# Side-chain swaps in a minibinder against a bacterial phosphatase domain

The target is a phosphotyrosine protein phosphatase I domain-containing protein from a Candidatus Uhrbacteria bacterium, and the sequence used may be just one domain of it. The site is a patch of loops and neighbouring helices, faced mainly by the second and third helices of a 70-residue minibinder. Every structure and binding effect here is computed, not measured.

Target sequence: MGMKILTMCAFGKNRSRYLAEYLEKKGYDTDFAGVCQDHDEVQEKIDVADVIIAVHPDIKEQLQLWYDVKQKMIIGLNVEDRPEVVLPEGKTLDGEAWGDFQEKEVYPKLIKDIEERLK

Starting binder: QITREEIEEFFEKYKGMPEDQADYKIADFVHEHYEMSPKKPQLIYLMAKARENGSEEDLDEVIETIRENQ

Predicted starting complex, target first:
């Protein structure tokens, strides 16, 4: 099957990029984007995709609200990375520490969720 | 309607914040002012670009998009 997978997060920089790279290493044909990237560029990626993986329920909702997704299959994962949600109250992490947090706490959840769906 | 001065004040408030975290602050800012607008994702994108580049041209594009939207 020459299925094209598009992974989607909010900004197209972290969750969706990491997941797309992971799936590509497993042999899938992937691309990634964020719902808050250039609208026409994102719409073109949606148009050529066969399956969309939204990393969070809000992303799945925003896709259907802001883009023409037609009848495409959208797989919804449940992986949060908003600082206010995933960090202790009042805590912020700067660049490198934030990247380390993503690697340790966020990306493993992406892999767990997608592997459960691939079974 | 968001003014240029309000955007500049917002950028100064979060000056130095890492890009990934600032993106969420930008999203919240746009949502607060344009809750029902279909242009909200594009505005978030353009504001993030303007903040990162620090260019007057990018900020002009944000302002133009706001005026076209409202």
């Amino acid at each position: 099957m020459g299925m094209k997978i598009l992974t989607m997060c909010a900004f197209g920089k972290n969750r969706s990029r990491y997941l797309a790279e992971y799936l590509e290493k497993k042999g899938y044909d992937t691309d990634f984007a964020g719902v808050c990237q250039d609208h026409d560029e994102v719409q073109e990626k949606i148009d050529v995709a066969d399956v969309i993986i939204a990393v969070h329920p809000d992303i799945k909702e925003q896709l259907q609200l802001w883009y023409d997704v037609k009848q495409k299959m959208i797989i919804g994962l449940n992986v949060e990375d908003r600082p206010e949600v995933v960090l202790p109250e009042g805590k912020t992490l700067d660049g490198e520490a934030w990247g380390d947090f993503q690697e340790k706490e966020v990306y493993p959840k992406l892999i767990k969720d997608i592997e459960e769906r691939l079974k | 309607q968001i003014t240029r001065e309000e955007i500049e004040e917002f950028f100064e408030k979060y000056k130095g914040m890492p890009e990934d975290q600032a993106d969420y602050k930008i999203a919240d800012f746009v949502h607060e002012h344009y809750e029902m607008s279909p242009k909200k994702p594009q505005l978030i994108y353009l504001m993030a670009k303007a903040r990162e580049n620090g260019s007057e041209e990018d900020l002009d594009e944000v302002i133009e998009t706001i005026r076209e939207n409202q």

The site mixes exposed aromatic rings (Phe11, Trp66, Trp98) with charged residues (Lys13, Arg15, Asp38, Asp81, Arg82, Glu84). Each design makes one or more swaps in the reference, the best binder so far, which is initially the starting sequence.

## E19D

Is E19D a favourable change for binding the target? It is predicted to be neutral, so the reference stays.

Glu19, in the binder's second helix, forms a salt bridge with the target's Lys13. Aspartate keeps the charge but is one carbon shorter and makes no lasting contact. The bridge seems dispensable, perhaps because binder Asp23 also pairs with that lysine.

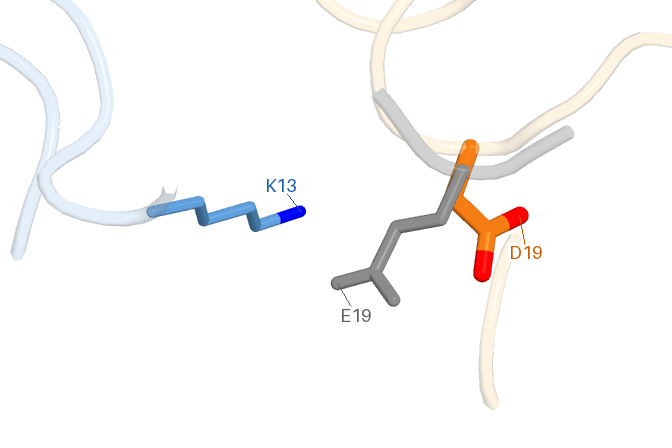
E19D beside the target's Lys13, with the old side chain in gray, the new one in orange and the target in blue. Each close-up shows one of several predicted models, with close polar atoms joined by dashes; the text goes by what most predictions agree on, which may be fewer bonds.

## P18N/D20A

Tighter or looser binding after P18N/D20A? Neither, in the prediction, and the swaps are not kept.

Binder Pro18, in the loop before the second helix, rests against the target's Asp94 and Gly95, whereas asparagine meets target Trp98. Binder Ala20 still touches that tryptophan but cannot make the aspartate's hydrogen bond to target Asn14. Either both changes matter little or they offset each other.

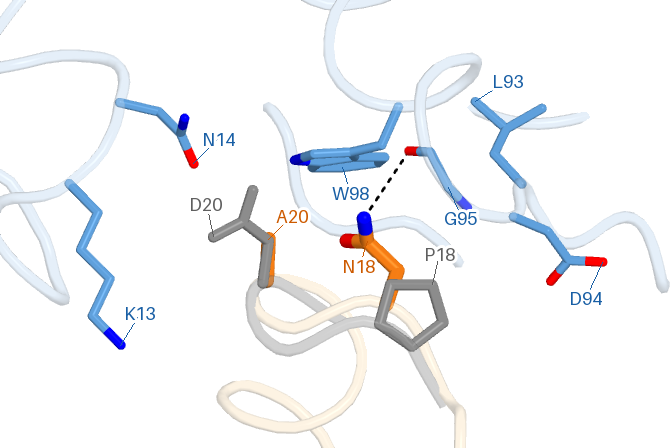
P18N/D20A near the target's Asn14, Asp94, Gly95 and Trp98.

## Y24W/P41D/Q42H

After Y24W/P41D/Q42H, does the binder attach better than before? No, it is predicted to attach far less well, and the design is dropped.

The model cannot place this binder reliably, so only the old contacts offer clues. Tyr24, in its second helix, lies against the target's Phe11, Asp81, Arg82 and Pro83 and hydrogen-bonds to Arg15 and Asp81. Tryptophan is larger and lacks the hydroxyl. In the binder's third helix, Pro41 touches target Trp66, while Gln42 hydrogen-bonds to target Asp38 and the backbone of His39. Any of the swaps could be responsible.

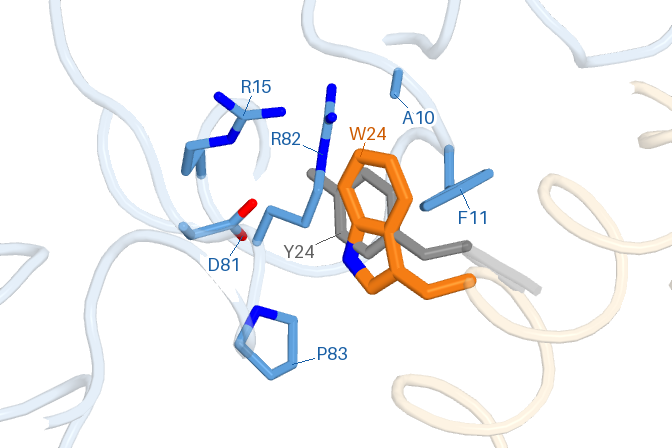
Y24W among the target's Phe11, Arg15, Asp81, Arg82 and Pro83.

## I44R

Would I44R bind better or worse than the reference? Far worse, by prediction, so isoleucine stays.

Ile44, in the binder's third helix, sits against the target's Cys36. With arginine, no dependable arrangement of the complex emerges. A long, charged side chain is probably a poor match for this small nonpolar contact.

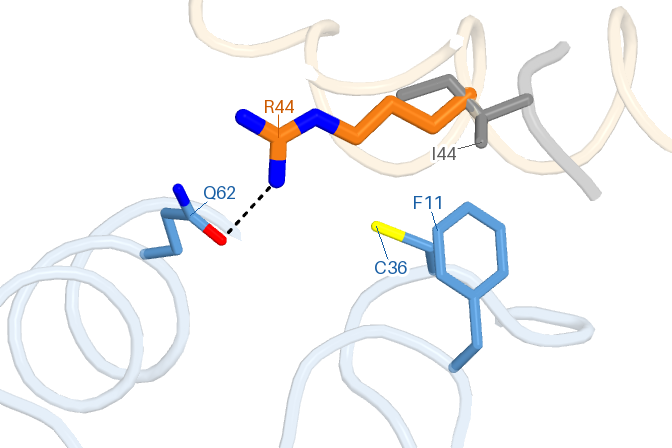
I44R near the target's Phe11, Cys36 and Gln62.

## P41G

How does binding shift, if at all, with P41G? Predicted binding shifts upward, and this design becomes the reference.

Binder Pro41 leans on the target's Trp66, while glycine only grazes target Val35, Cys36, Gln37 and Trp66. Elsewhere, binder His31 gains contact with Trp66, and binder Ala27 slips off target Phe11. Removing the rigid proline ring may let the helices settle differently, though the contacts alone do not establish why this helps.

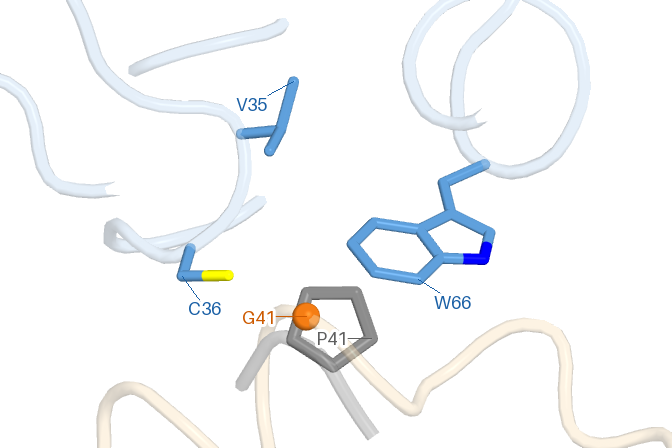
P41G beside the target's Val35, Cys36 and Trp66.

## D28E

Does D28E count as a favourable change? No, it is predicted to be unfavourable and is set aside.

Asp28, in the binder's second helix, forms a salt bridge with the target's Arg82 while lying near the like-charged Glu84. Glutamate loses the bridge and keeps that unwelcome neighbour, and binder His31 leaves target Trp66. The extra carbon apparently moves the charge away from its partner without relieving the repulsion.

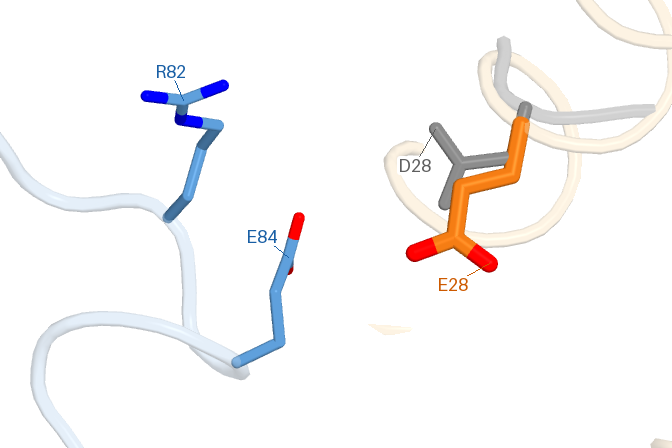
D28E with the target's Arg82 and Glu84.

## H31L/I44V

Does H31L/I44V tighten or loosen binding? It loosens it in the model, so the reference is unchanged.

Leucine takes over binder His31's contact with the target's Trp66, and valine takes over binder Ile44's contact with target Cys36. Binder Ala27 even returns to target Phe11. These contacts do not explain the decline, and neither swap can be singled out.

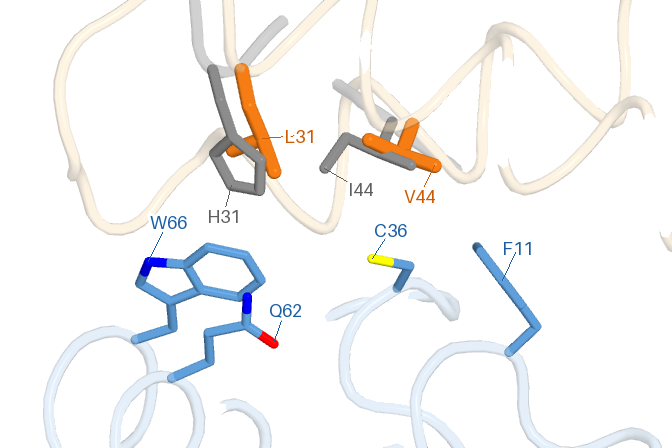
H31L/I44V near the target's Phe11, Cys36 and Trp66.

## E19L/Q21S

With E19L/Q21S, does the binder hold the target better? No, it is expected to hold less well, and both swaps are discarded.

Binder Leu19 cannot form a salt bridge and only brushes target Lys13. Gln21, also in the second helix, touches target Pro83 and hydrogen-bonds to the backbone of Leu93, while the shorter serine scarcely reaches Pro83 and Thr92. Binder Tyr24 loses its packing against target Asp81, although binder Met36 and Gln42 gain packing against target Leu65 and His39, respectively. Since E19D loses the bridge harmlessly, serine is a suspect, but leucine may carry its own cost.

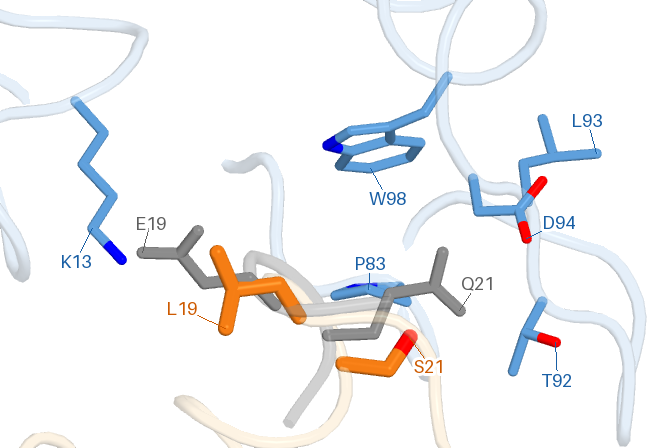
E19L/Q21S near the target's Lys13, Pro83, Thr92 and Leu93.

## I2V/Q21V/K40Q

Would I2V/Q21V/K40Q bind better or worse than the reference? Better, according to the prediction, and all three swaps carry forward.

Binder position 2 stays clear of the target. Val21 gives up the hydrogen bond to target Leu93 but fits against Pro83 and Thr92, surfaces that plausibly suit a branched nonpolar side chain. In the binder's third helix, Gln40 retains the lysine's contact with target Trp66 without its charge, while His31, on the second helix, loses touch with that ring. The gain belongs to the combination.

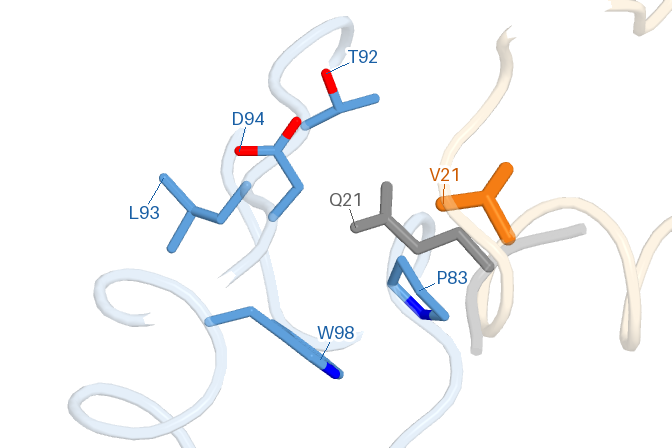
Q21V beside the target's Pro83, Thr92 and Leu93.

## P18S

Which way, if any, does P18S move binding? Downward, in the model, so proline stays.

Binder Pro18 rests on the target's Asp94, and serine hydrogen-bonds to that residue, including through backbone. Binder Ala27 regains target Phe11. However, binder Asp20 loses a hydrogen bond to target Trp98, and binder Val21 leaves target Pro83. The new bonds may come at the expense of the neighbours' fit.

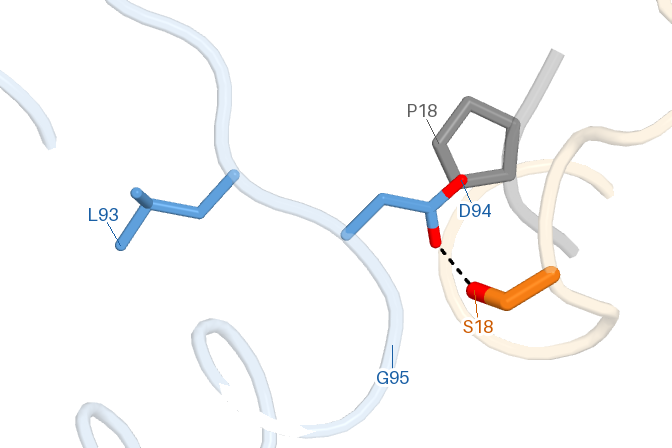
P18S near the target's Leu93, Asp94 and Gly95.

## P38L

Is P38L favourable for binding? No, the computed effect is unfavourable, and the swap is not kept.

Pro38, in the binder loop before the third helix, hardly meets the target's Trp66. Leucine presses against that ring, binder Met36 joins it, and binder Ser37 adds a backbone hydrogen bond to the same residue. These gains do not account for the result. Proline may be valuable for shaping the loop.

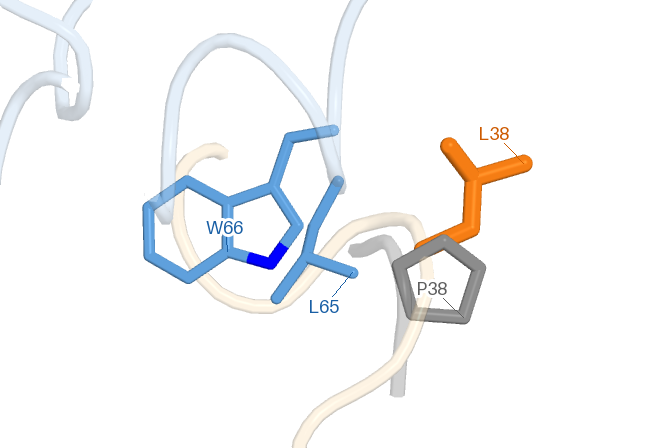
P38L beside the target's Leu65 and Trp66.

## P38V/Y45M

Is binding tighter or looser with P38V/Y45M? Much looser, as predicted, and the reference stands.

The resulting complex is too uncertain for its contacts to be read. Valine replaces the binder's loop proline near target Trp66, and methionine removes the ring of Tyr45, which lies in the third helix against target Gln37 and Asp38. Losing loop rigidity, a flat packing surface or both could be the cause.

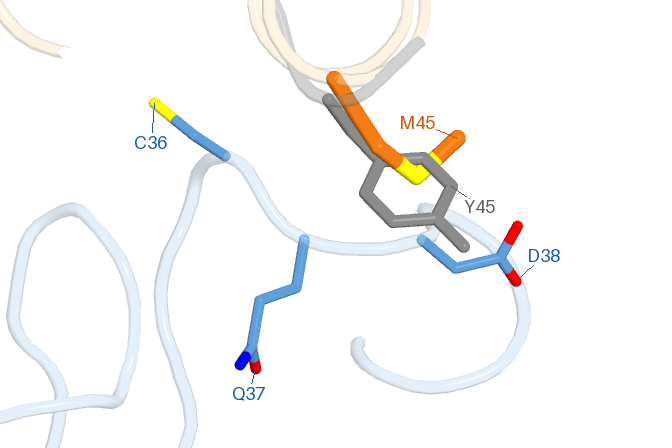
Y45M near the target's Cys36, Gln37 and Asp38.

## Y45W

Does the binder attach better after Y45W? No, modelled attachment is weaker, so tyrosine remains.

Tryptophan covers the same target residues as binder Tyr45, Gln37 and Asp38, and binder Ala27 touches target Phe11 again. No lost contact explains the drop. Tyrosine's size or hydroxyl may simply suit this polar loop better.

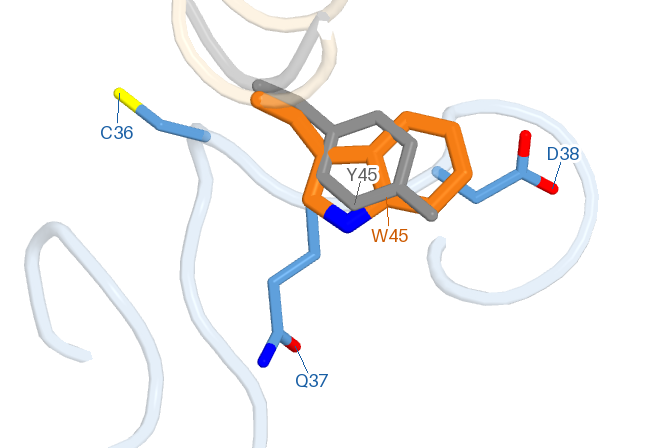
Y45W against the target's Cys36, Gln37 and Asp38.

## A27L/I44V

Would A27L/I44V do better or worse than the reference? Its predicted binding is better, and it becomes the new reference.

Ala27, in the binder's second helix, only skims the target's Phe11, while leucine reaches far enough to lie against the ring. Binder Val44 keeps the contact with target Cys36. Covering an exposed aromatic with a nonpolar side chain is a plausible source of the gain. I44V also appears in the weaker H31L/I44V design, but neither swap here is tested alone.

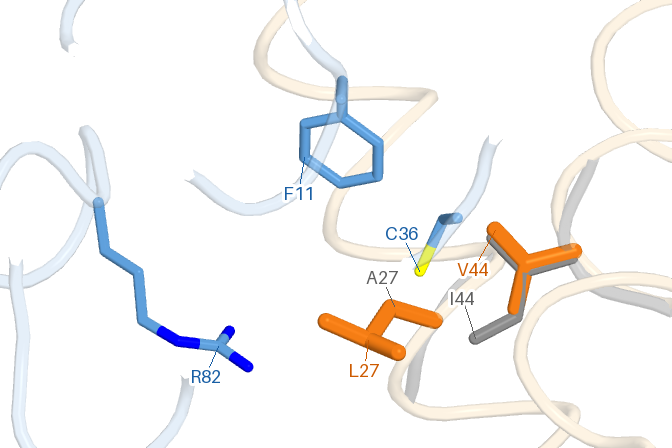
A27L/I44V near the target's Phe11, Cys36 and Arg82.

## H33N/K39A/V62A

How does binding respond to H33N/K39A/V62A? It is predicted to fall, and the swaps are dropped.

These binder positions, in the second helix, the following loop and the fourth helix, make no persistent target contact before or after. Binder Glu52 even gains a salt bridge with target Lys13. The interface offers no explanation, so the cost may lie in the binder's own fold.

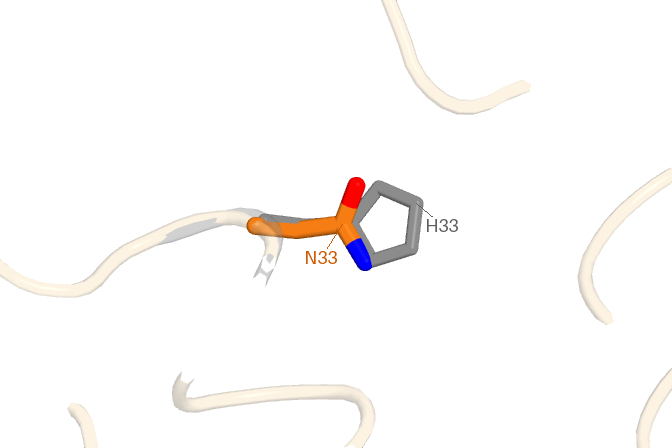
H33N, with no target residue close enough to be drawn.

## S37I/P38K/R51F

Is S37I/P38K/R51F a favourable set of swaps? No, it is computed to be unfavourable, leaving the reference in place.

In the binder's loop, Ile37 skirts the target's Trp66 just as serine does. Lys38 also only grazes that ring and loses proline's faint touch on target Leu65. Binder position 51, in the third helix, has no stable contact either way. The contacts reveal little, though this is another weaker design that lacks Pro38.

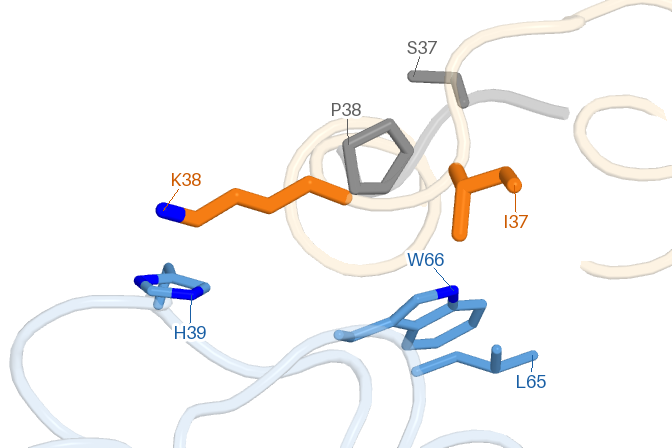
S37I/P38K near the target's His39, Leu65 and Trp66.

## V44Y

Tighter or looser binding after V44Y? Far looser, the model predicts, so valine stays.

Tyrosine keeps binder Val44's contact with the target's Cys36 and extends to Phe11, while binder Glu19 gains packing against target Lys13. Added contact evidently need not mean better fit. Taken with I44R, this suggests room for isoleucine or valine but little more.

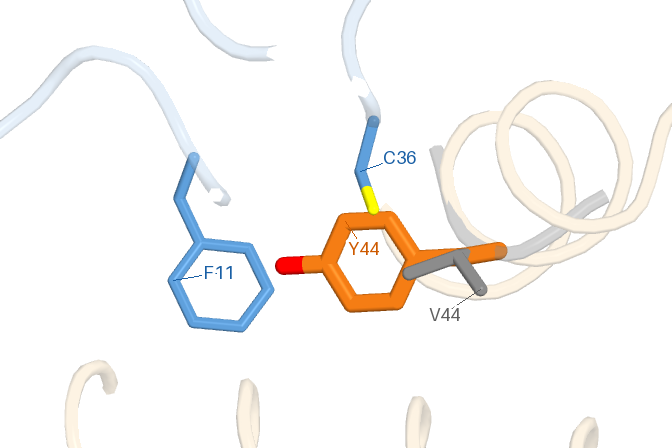
V44Y beside the target's Phe11 and Cys36.

## D23M

Does D23M make the binder attach better? No, it is predicted to attach far less well and is not adopted.

Asp23, in the binder's second helix, touches the target's Phe11 and forms a salt bridge with Lys13. Methionine preserves the packing but loses the charge pair, and binder Met36 gains contact with target Trp66. This bridge appears to matter much more than the one from binder Glu19.

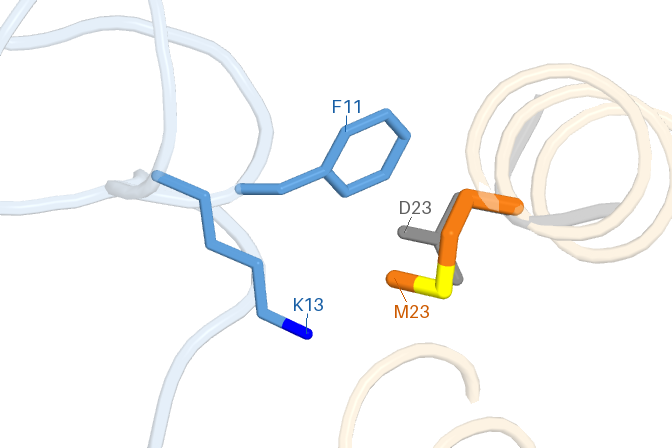
D23M with the target's Phe11 and Lys13.

## The resulting binder

The best design carries I2V/Q21V/A27L/K40Q/P41G/I44V. It is predicted to bind far better than the starting binder, with a confidently modelled interface.

Final binder: QVTREEIEEFFEKYKGMPEDVADYKILDFVHEHYEMSPKQGQLVYLMAKARENGSEEDLDEVIETIRENQ

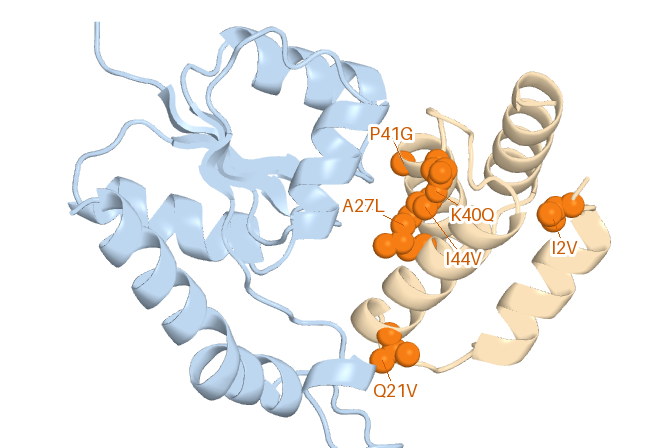
The whole final complex, with the target in pale blue, the binder in pale orange and the side chains that differ from the start as orange spheres.

## What this target wants from a binder

On the binder's second helix, the predictions favor aspartate at 23 to pair with target Lys13 and aspartate at 28 to pair with target Arg82. Binder Tyr24 is worth retaining for its packing and its hydrogen bonds to target Arg15 and Asp81, although it is never changed alone. Nonpolar Val21 by target Pro83 and Thr92, and Leu27 on target Phe11, each belong to an improved combination. Binder position 19 tolerates either acidic residue.

On the third helix, they favor glycine over proline at 41, a compact branched side chain at 44 against target Cys36, and tyrosine at 45 over target Gln37 and Asp38. The best design also has Gln40 on target Trp66, and Gln42 hydrogen-bonding to target Asp38 and His39.

The predictions argue against removing the charge at binder position 23, lengthening 28, putting arginine or tyrosine at 44, enlarging 45 to tryptophan, or replacing Pro38 or, with serine, Pro18. Extra contacts often accompany weaker predicted binding here, so side-chain size and charge placement are the better guides.